# Design review of a minibinder against a Burkholderia response regulatory domain-containing protein

The starting design was a 63-residue helical minibinder that laid its first two helices against a helix and nearby loop of the target, a response regulatory domain-containing protein from Burkholderia. All structures and effects on binding described here came from computation, not experiment.

Target sequence: MTNSIDNRDKDAKAQFDAAARRLEAAEARLRVLSANPFADETARQTALESYREARLLWLSSEAVLRSAAIVDDPPRYAGKSIVILRGNQHVGESIALLLRLRGFSTTVLPKHRLEETVAHGPVAAVIVDIERDPHRARVLAVDTLRTYPGTRIVGMIPQALERCDWKEFHAVIVKPASIDMIVRAIAGDAGAS

Starting design: MESEELQQLIRLFFYSLADGFFGSDLGKDLRRAVLERLTPENREEFKKDLEEFGYDYEELEKD

Backbone model:
Amino acid sequence: MTNSIDNRDKDAKAQFDAAARRLEAAEARLRVLSANPFADETARQTALESYREARLLWLSSEAVLRSAAIVDDPPRYAGKSIVILRGNQHVGESIALLLRLRGFSTTVLPKHRLEETVAHGPVAAVIVDIERDPHRARVLAVDTLRTYPGTRIVGMIPQALERCDWKEFHAVIVKPASIDMIVRAIAGDAGAS
Amino acid sequence: MESEELQQLIRLFFYSLADGFFGSDLGKDLRRAVLERLTPENREEFKKDLEEFGYDYEELEKD
């Protein structure tokens, strides 16, 4: 078991280093094209797409690396504790950071790692980023209540699923959600629905 | 810790461009948070990076 943890740290570091090299190359190419007034528009768009892909991989790898190191410096005096079960990593981390700016303590987890977190103190709310499978989302809501008894479960749902019954959730927000809507849903305000 | 958070906020802002949620309400929340917290030291680097993506800092600041 201990060897599995050490291998995760090594894999996370290797993945981060590879993503960093890709991002550096993509940034360098964009700088060259941005500095060239004769650059072809197709070439500029291709470089932008490559940069987007490289930045996604880098931020994903940074989040994995940061999670592997989180044991040494958890937040201890933040406000109410919020867990975010993310779909897209950048969206999840954006929500987490914007909530931290509002005084919340946040933890971001991919949905399949719900039981790996140990929140500091009671968890006031769990935010679930619901993708396209409502059955899976309902199962996840039930599992969340087992993990954090007494928590408030907030679902962020795609517009296509707005008409589904979401009784397993205390509040739902139709995506795209503003941070104000998310805060209201956490607090139990009616504006969340 | 706040310096690390500002750097992460700026990174997530540029991810909103890459991921395509820049125009969403969440993307607007990120943009506002960045603009409110830029220091003089970070502002010039941010402008430079933004221009490399083909966006104008002054237009971003106007909304």

On the binder's first helix, Gln8, Leu9 and Leu12 gathered around target Leu97, Glu5 formed a salt bridge with target Arg100, and Arg11 rested on target Trp58. Binder Tyr15, Asp19 and Phe21 met target His90. On the second helix, Leu26 and Leu30 covered a largely nonpolar patch of target Val91, Ser94, Ile95 and Leu98, while binder Asp25 and Asp29 reached target Ser178 and Ile179, respectively. Each variant was made from, and compared with, the best design so far, called the working design.

## The nonpolar patch and its surroundings

L26F with L30I ranked far lower than the starting design. Binder Leu26 had spanned the patch, with Leu30 sharing target Ser94 and Leu98, and the variant could not be placed reliably. Both replacements were still hydrophobic, which suggested a problem of shape: a broad ring at one position, a branch close to the backbone at the other.

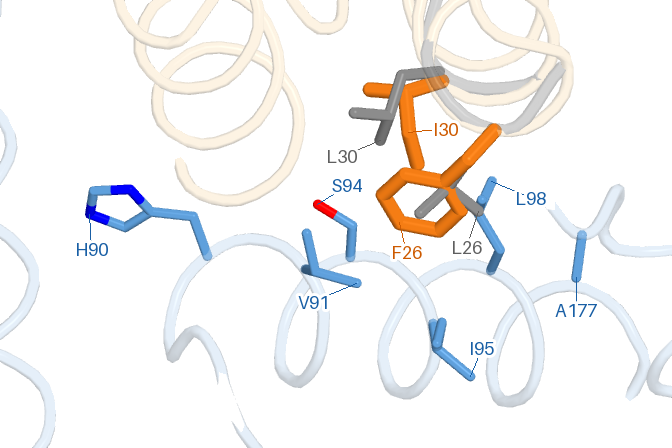
L26F and L30I laid onto the earlier pose, with old side chains in gray, new ones in orange, and target residues including Val91, Ser94, Ile95 and Leu98 in blue. Only one of the repeated predictions is pictured each time, with dashes for its possible hydrogen bonds; the description keeps to bonds found in a majority of the models.

E52W with F53E ranked about level and was not kept. Neither position, on the binder's third helix, held a lasting contact with the target before or after, which may explain the tolerance. The pose shifted and binder Leu26 gained a backbone hydrogen bond to target Ala177, without evident benefit.

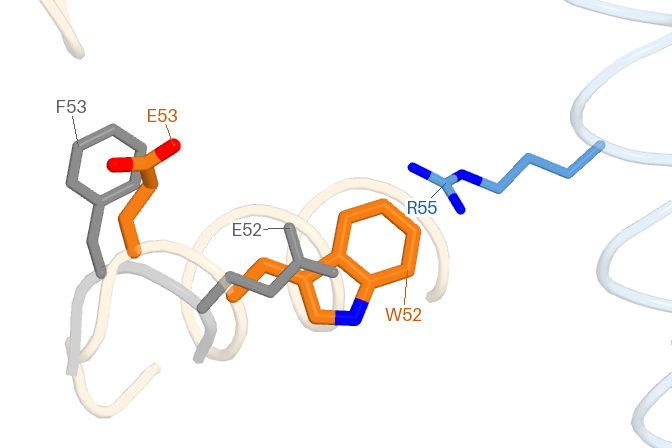
E52W and F53E with target Arg55, the old binder laid onto the new pose.

Combining L17W, F21V and L30I gave a far lower ranking. Binder Phe21 had lain against target His90 and Val91, and binder Leu30 against target Ser94 and Leu98, whereas Leu17 had no regular partner. No dependable pose emerged. Valine may have been too short to replace the ring, though its effect was not isolated.

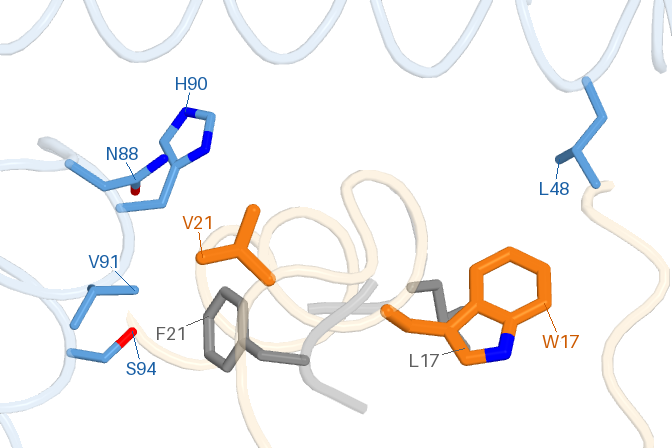
F21V and L17W on the earlier pose, with target Leu48, Asn88, His90, Val91 and Ser94.

The variant carrying Q8M, L26Q and D49E also ranked far lower, and its placement was uncertain. Putting a polar amide where binder Leu26 had covered target Val91, Ile95 and Leu98 was a plausible cost. However, binder Gln8 had touched target Leu97 and could also have mattered; Asp49 had no steady contact.

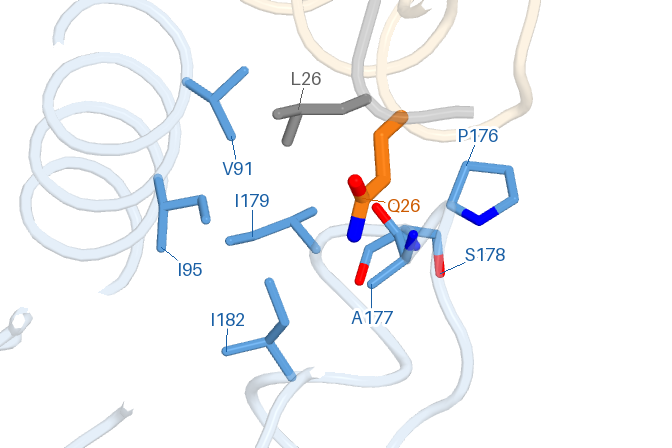
L26Q on the earlier pose, with target Val91, Ile95 and Pro176 through Ile179.

L9Q with A18R ranked far below the working design. Binder Leu9 had packed against target Leu97 and Leu101, a greasy surface that glutamine would be expected to suit poorly. Binder Ala18 had no consistent contact, but arginine added bulk and charge there. Without a trustworthy pose, either explanation remained open.

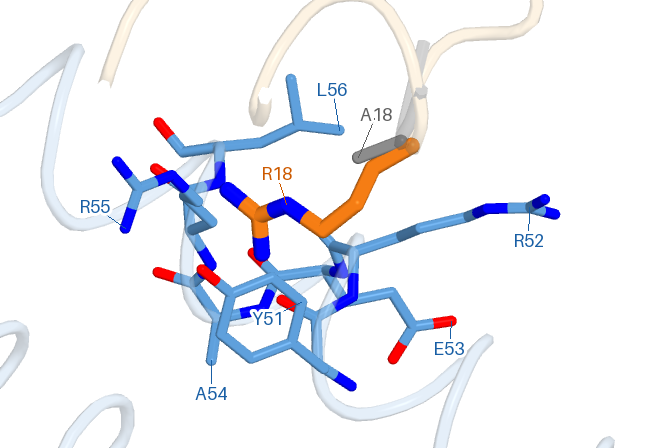
A18R on the earlier pose, with target Tyr51 through Leu56.

## The first helix and the edges of the site

R11S with R37H ranked higher, and both mutations entered the working design. Binder Arg11 had leaned on target Trp58, whereas serine made no steady contact; position 37 only grazed target Leu101 with either side chain. The pose shifted, and binder Asp19 stopped packing against target His90 but kept its hydrogen bond. These lost contacts did not explain the gain, although removing a long, charged side chain may have let the binder settle differently.

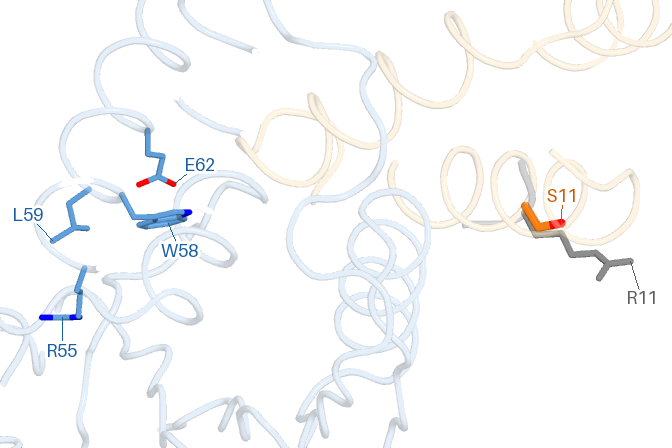
R11S with target Arg55, Trp58, Leu59 and Glu62.

Against this new working design, L12F, L26T and E36W together ranked far lower. Binder Leu12 had sat among target His90, Glu93 and Leu97, binder Leu26 now rested on target Ile95, and position 36 had no regular partner. The variant's binding mode was unresolved. Phenylalanine may have crowded the first site, or the smaller, more polar threonine may have underfilled the second.

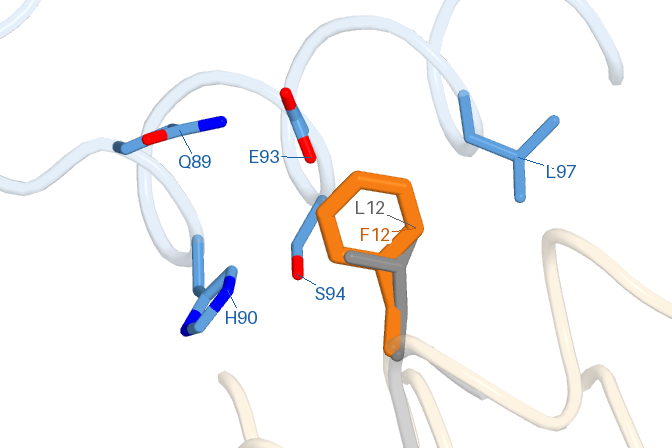
L12F on the earlier pose, with target His90, Glu93, Ser94 and Leu97.

A far lower ranking also followed Q8E, L26P and L30I, with no convincing placement. Binder Gln8 had packed on target Leu97 and hydrogen-bonded to Arg100, while the two leucines covered the nonpolar patch. Glutamate could in principle pair with that arginine, but proline removed leucine's reach and might have distorted the second helix.

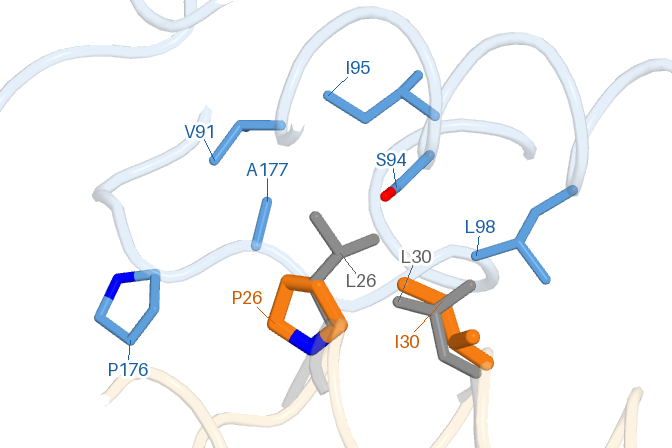
L26P and L30I on the earlier pose, with target Val91, Ser94, Ile95 and Leu98.

E5T with F21L ranked far lower, and the binder adopted a different pose. Its Thr5 only brushed target Leu97, where glutamate had packed. Its Leu21 met target Asn88 instead of His90 and Val91, suggesting that the phenylalanine ring had helped to position the binder, although both mutations weakened or moved a contact.

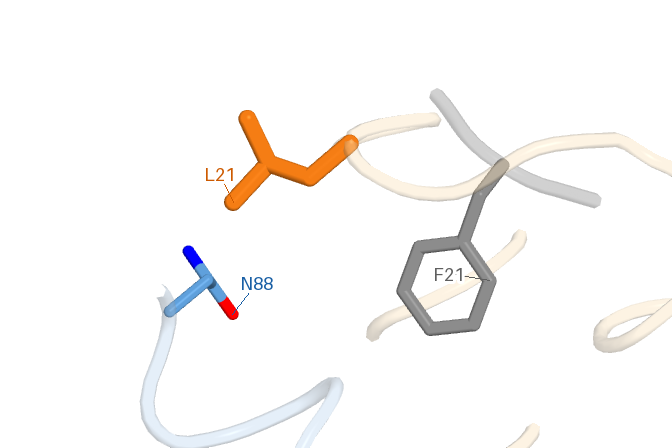
F21L with target Asn88, the old binder laid onto the new pose.

Introducing two tryptophans, Q8W and D25W, sent the ranking far lower. Binder Gln8 had engaged target Leu97 and Arg100, and binder Asp25 had touched target Ser178. The large rings may have been hard to accommodate, but the predicted complex was too uncertain to show where.

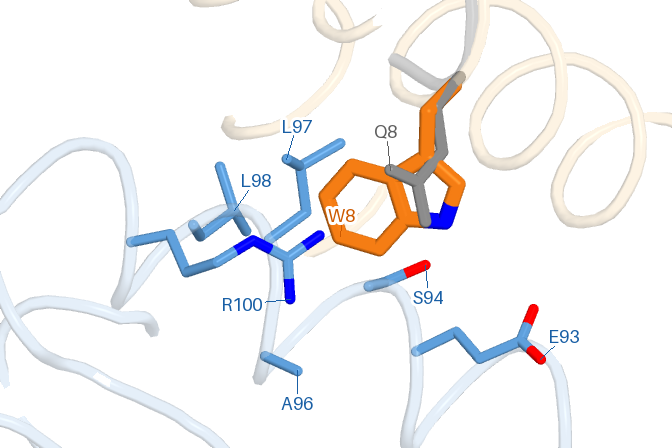
Q8W on the earlier pose, with target Glu93, Leu97 and Arg100.

D19G, D29E and A33R likewise ranked far lower and left the pose undefined. Binder Asp19 had hydrogen-bonded to target His90, and binder Asp29 to the backbone of target Ile179. Glycine removed the first bonding group, and the longer glutamate may have misplaced the second. Arginine also added bulk where binder Ala33 had just reached target Leu98 and Leu101.

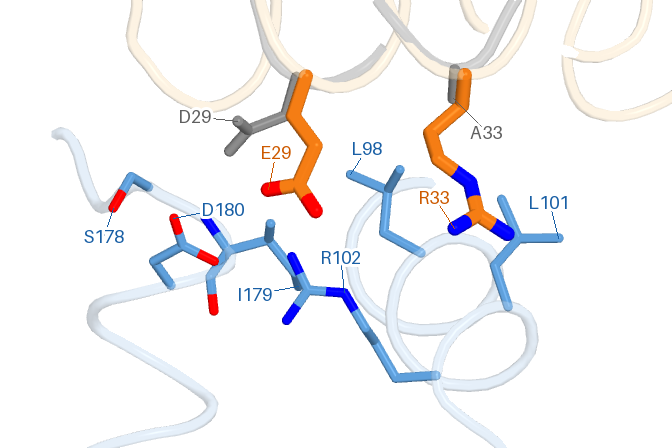
A33R and D29E on the earlier pose, with target Leu98, Leu101, Arg102 and Ile179.

## The target helix from His90 to Leu101

L12M with E36R ranked lower. Binder Met12 kept leucine's contacts with target Glu93 and Leu97 but lost His90, and position 36 still had no steady partner. As the pose shifted, binder Leu9 gained packing on target Leu101 and binder Asp19 on target His90. Those additions did not compensate, perhaps because branched leucine fitted position 12 better than flexible methionine.

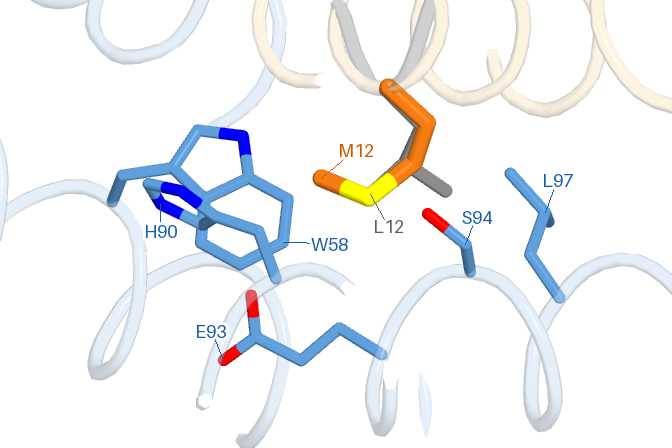
L12M with target His90, Glu93 and Leu97, the old binder laid onto the new pose.

Pairing Q8M with L9I produced a variant that ranked far lower and could not be positioned with confidence. Both original binder residues had touched target Leu97. Methionine gave up the amide that bonded to target Arg100, and isoleucine moved the branch point toward the backbone, so either could have disturbed the fit.

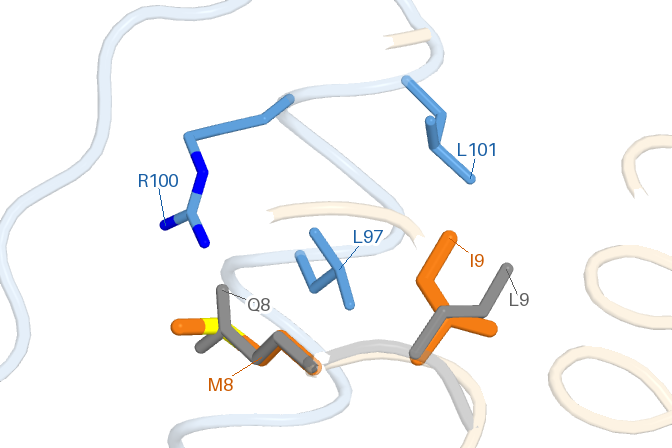
Q8M and L9I on the earlier pose, with target Leu97, Arg100 and Leu101.

E2A with Y15W ranked higher, and both were carried forward. Binder position 2 had no lasting target contact in either form, while Trp15 packed against target His90 as tyrosine had, in a shifted pose. The broader indole ring may have covered the histidine better, but the partner was unchanged and a contribution from E2A could not be excluded.

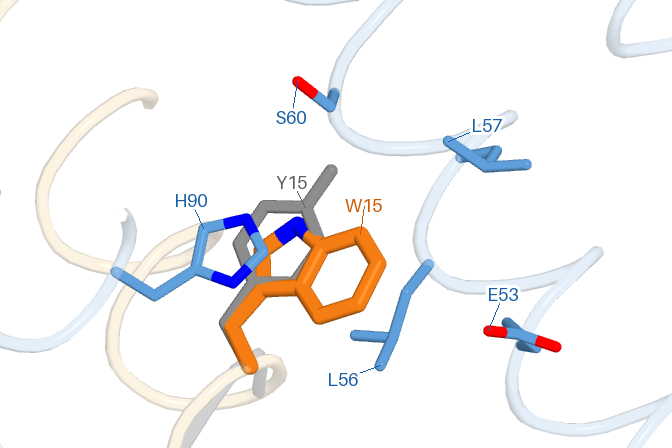
Y15W with target Leu56, Leu57, Ser60 and His90, the old binder laid onto the new pose.

D19Q, F21L and F53Y ranked far lower than the updated working design. Binder Asp19 had hydrogen-bonded to target Asn88 and His90, binder Phe21 had covered target His90 and Val91, and position 53 had no consistent contact. No reliable arrangement was found. Every variant replacing Phe21 had fallen sharply, consistent with a need for its ring, though altering Asp19 may also have hurt.

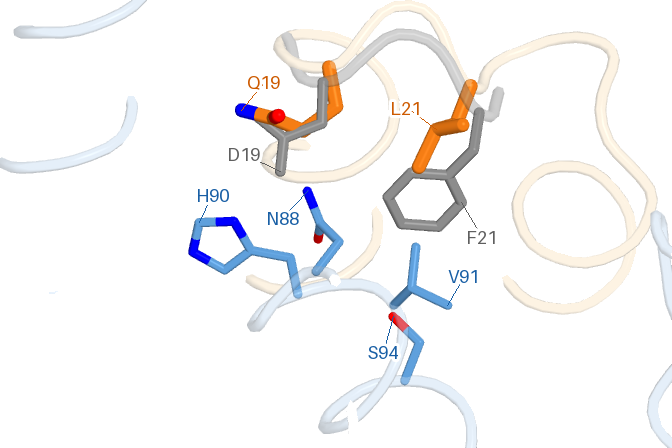
F21L and D19Q on the earlier pose, with target Asn88, His90, Val91 and Ser94.

With E5F and L30A, the ranking was again far lower and the placement doubtful. Binder Glu5 had only skimmed target Leu97, whereas binder Leu30 had packed against target Ser94 and Leu98. Alanine probably left that surface poorly covered, although exchanging a charge for a ring at position 5 could have contributed.

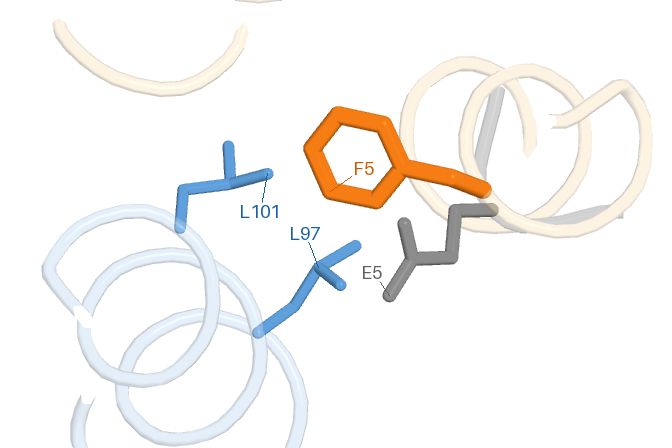
E5F on the earlier pose, with target Leu97 and Leu101.

## Target Leu97 and the stretch from Pro176 to Ile179

L9I with D29S ranked far lower, yielding no credible pose. Binder Leu9 had rested on target Leu97, and binder Asp29 had both packed against target Ile179 and bonded to its backbone. Serine may have been too short for that bond, but L9I had already appeared in another steep decline.

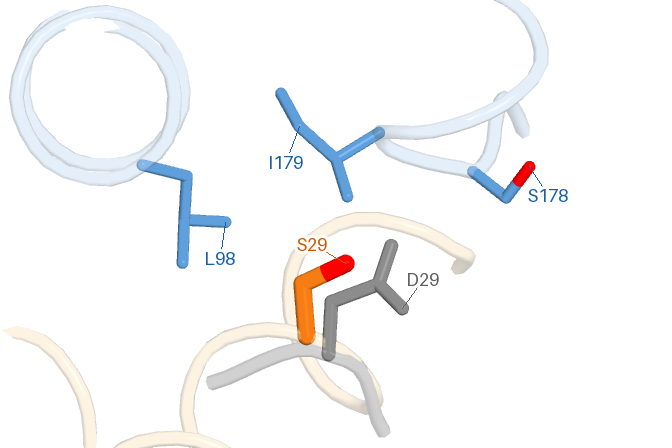
D29S on the earlier pose, with target Leu98, Ser178 and Ile179.

Q8R, D25P and K62N together ranked higher and were all kept. In the shifted pose, binder Arg8 still packed against target Leu97 but lacked glutamine's hydrogen bond to target Arg100. Binder Pro25 met target Pro176, Ala177 and Ser178, where aspartate had reached only Ser178; position 62 made no steady contact before or after. Proline's compact ring plausibly suited this loop, and proline is often tolerated near the start of a helix, but no variant tested it alone.

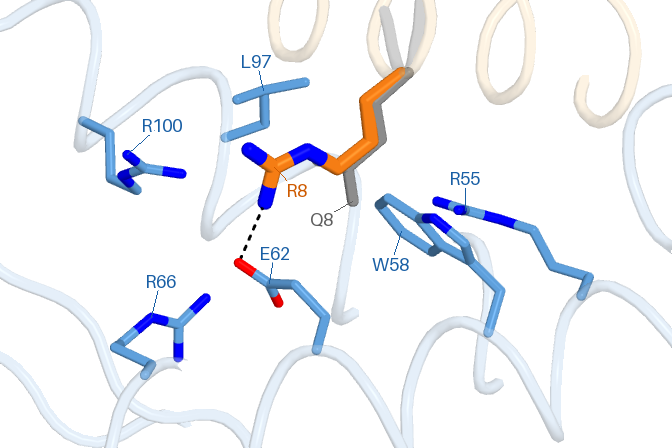
Q8R with target Trp58, Glu62, Leu97 and Arg100, the old binder laid onto the new pose.

## The interface as a whole

That variant was the best overall. It carried E2A, Q8R, R11S, Y15W, D25P, R37H and K62N, ranked far higher than the starting design, and had a confidently predicted interface.

Final design: MASEELQRLISLFFWSLADGFFGSPLGKDLRRAVLEHLTPENREEFKKDLEEFGYDYEELEND

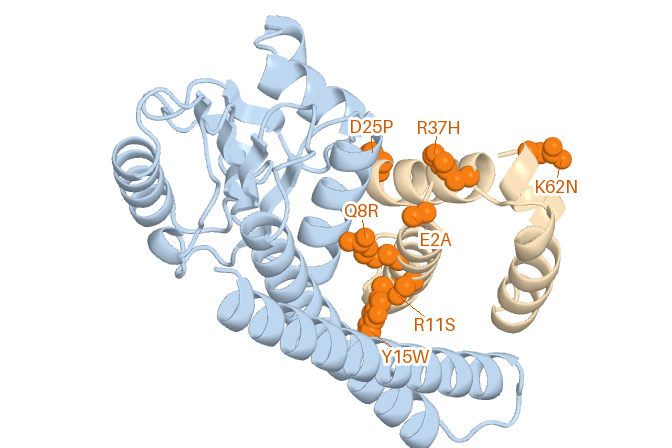
The final complex, with the target in pale blue, the binder in pale orange and side chains that differ from the start as orange spheres.

The predictions favored a binder that presented closely fitting leucines to the target helix: Leu9 and Leu12 against target Leu97, and Leu26 and Leu30 across target Val91, Ser94, Ile95 and Leu98. Around target His90, they favored aromatic binder side chains, Trp15 and Phe21, alongside a short hydrogen-bonding Asp19. Binder Pro25 suited the target loop at Pro176 to Ser178, and binder Asp29 supplied a bond to the backbone of target Ile179. At the other end, binder Glu5 paired with target Arg100, and binder Met1 touched target Leu101.

Binder position 8 packed against target Leu97 as glutamine or arginine, and its hydrogen bond appeared dispensable, as did the contact between binder position 11 and target Trp58. Because mutations always came in groups, these preferences remained inferences. The predictions weighed most consistently against replacing the binder's four interface leucines, even with other hydrophobic residues, removing its Phe21 ring, or altering the aspartates at positions 19 and 29.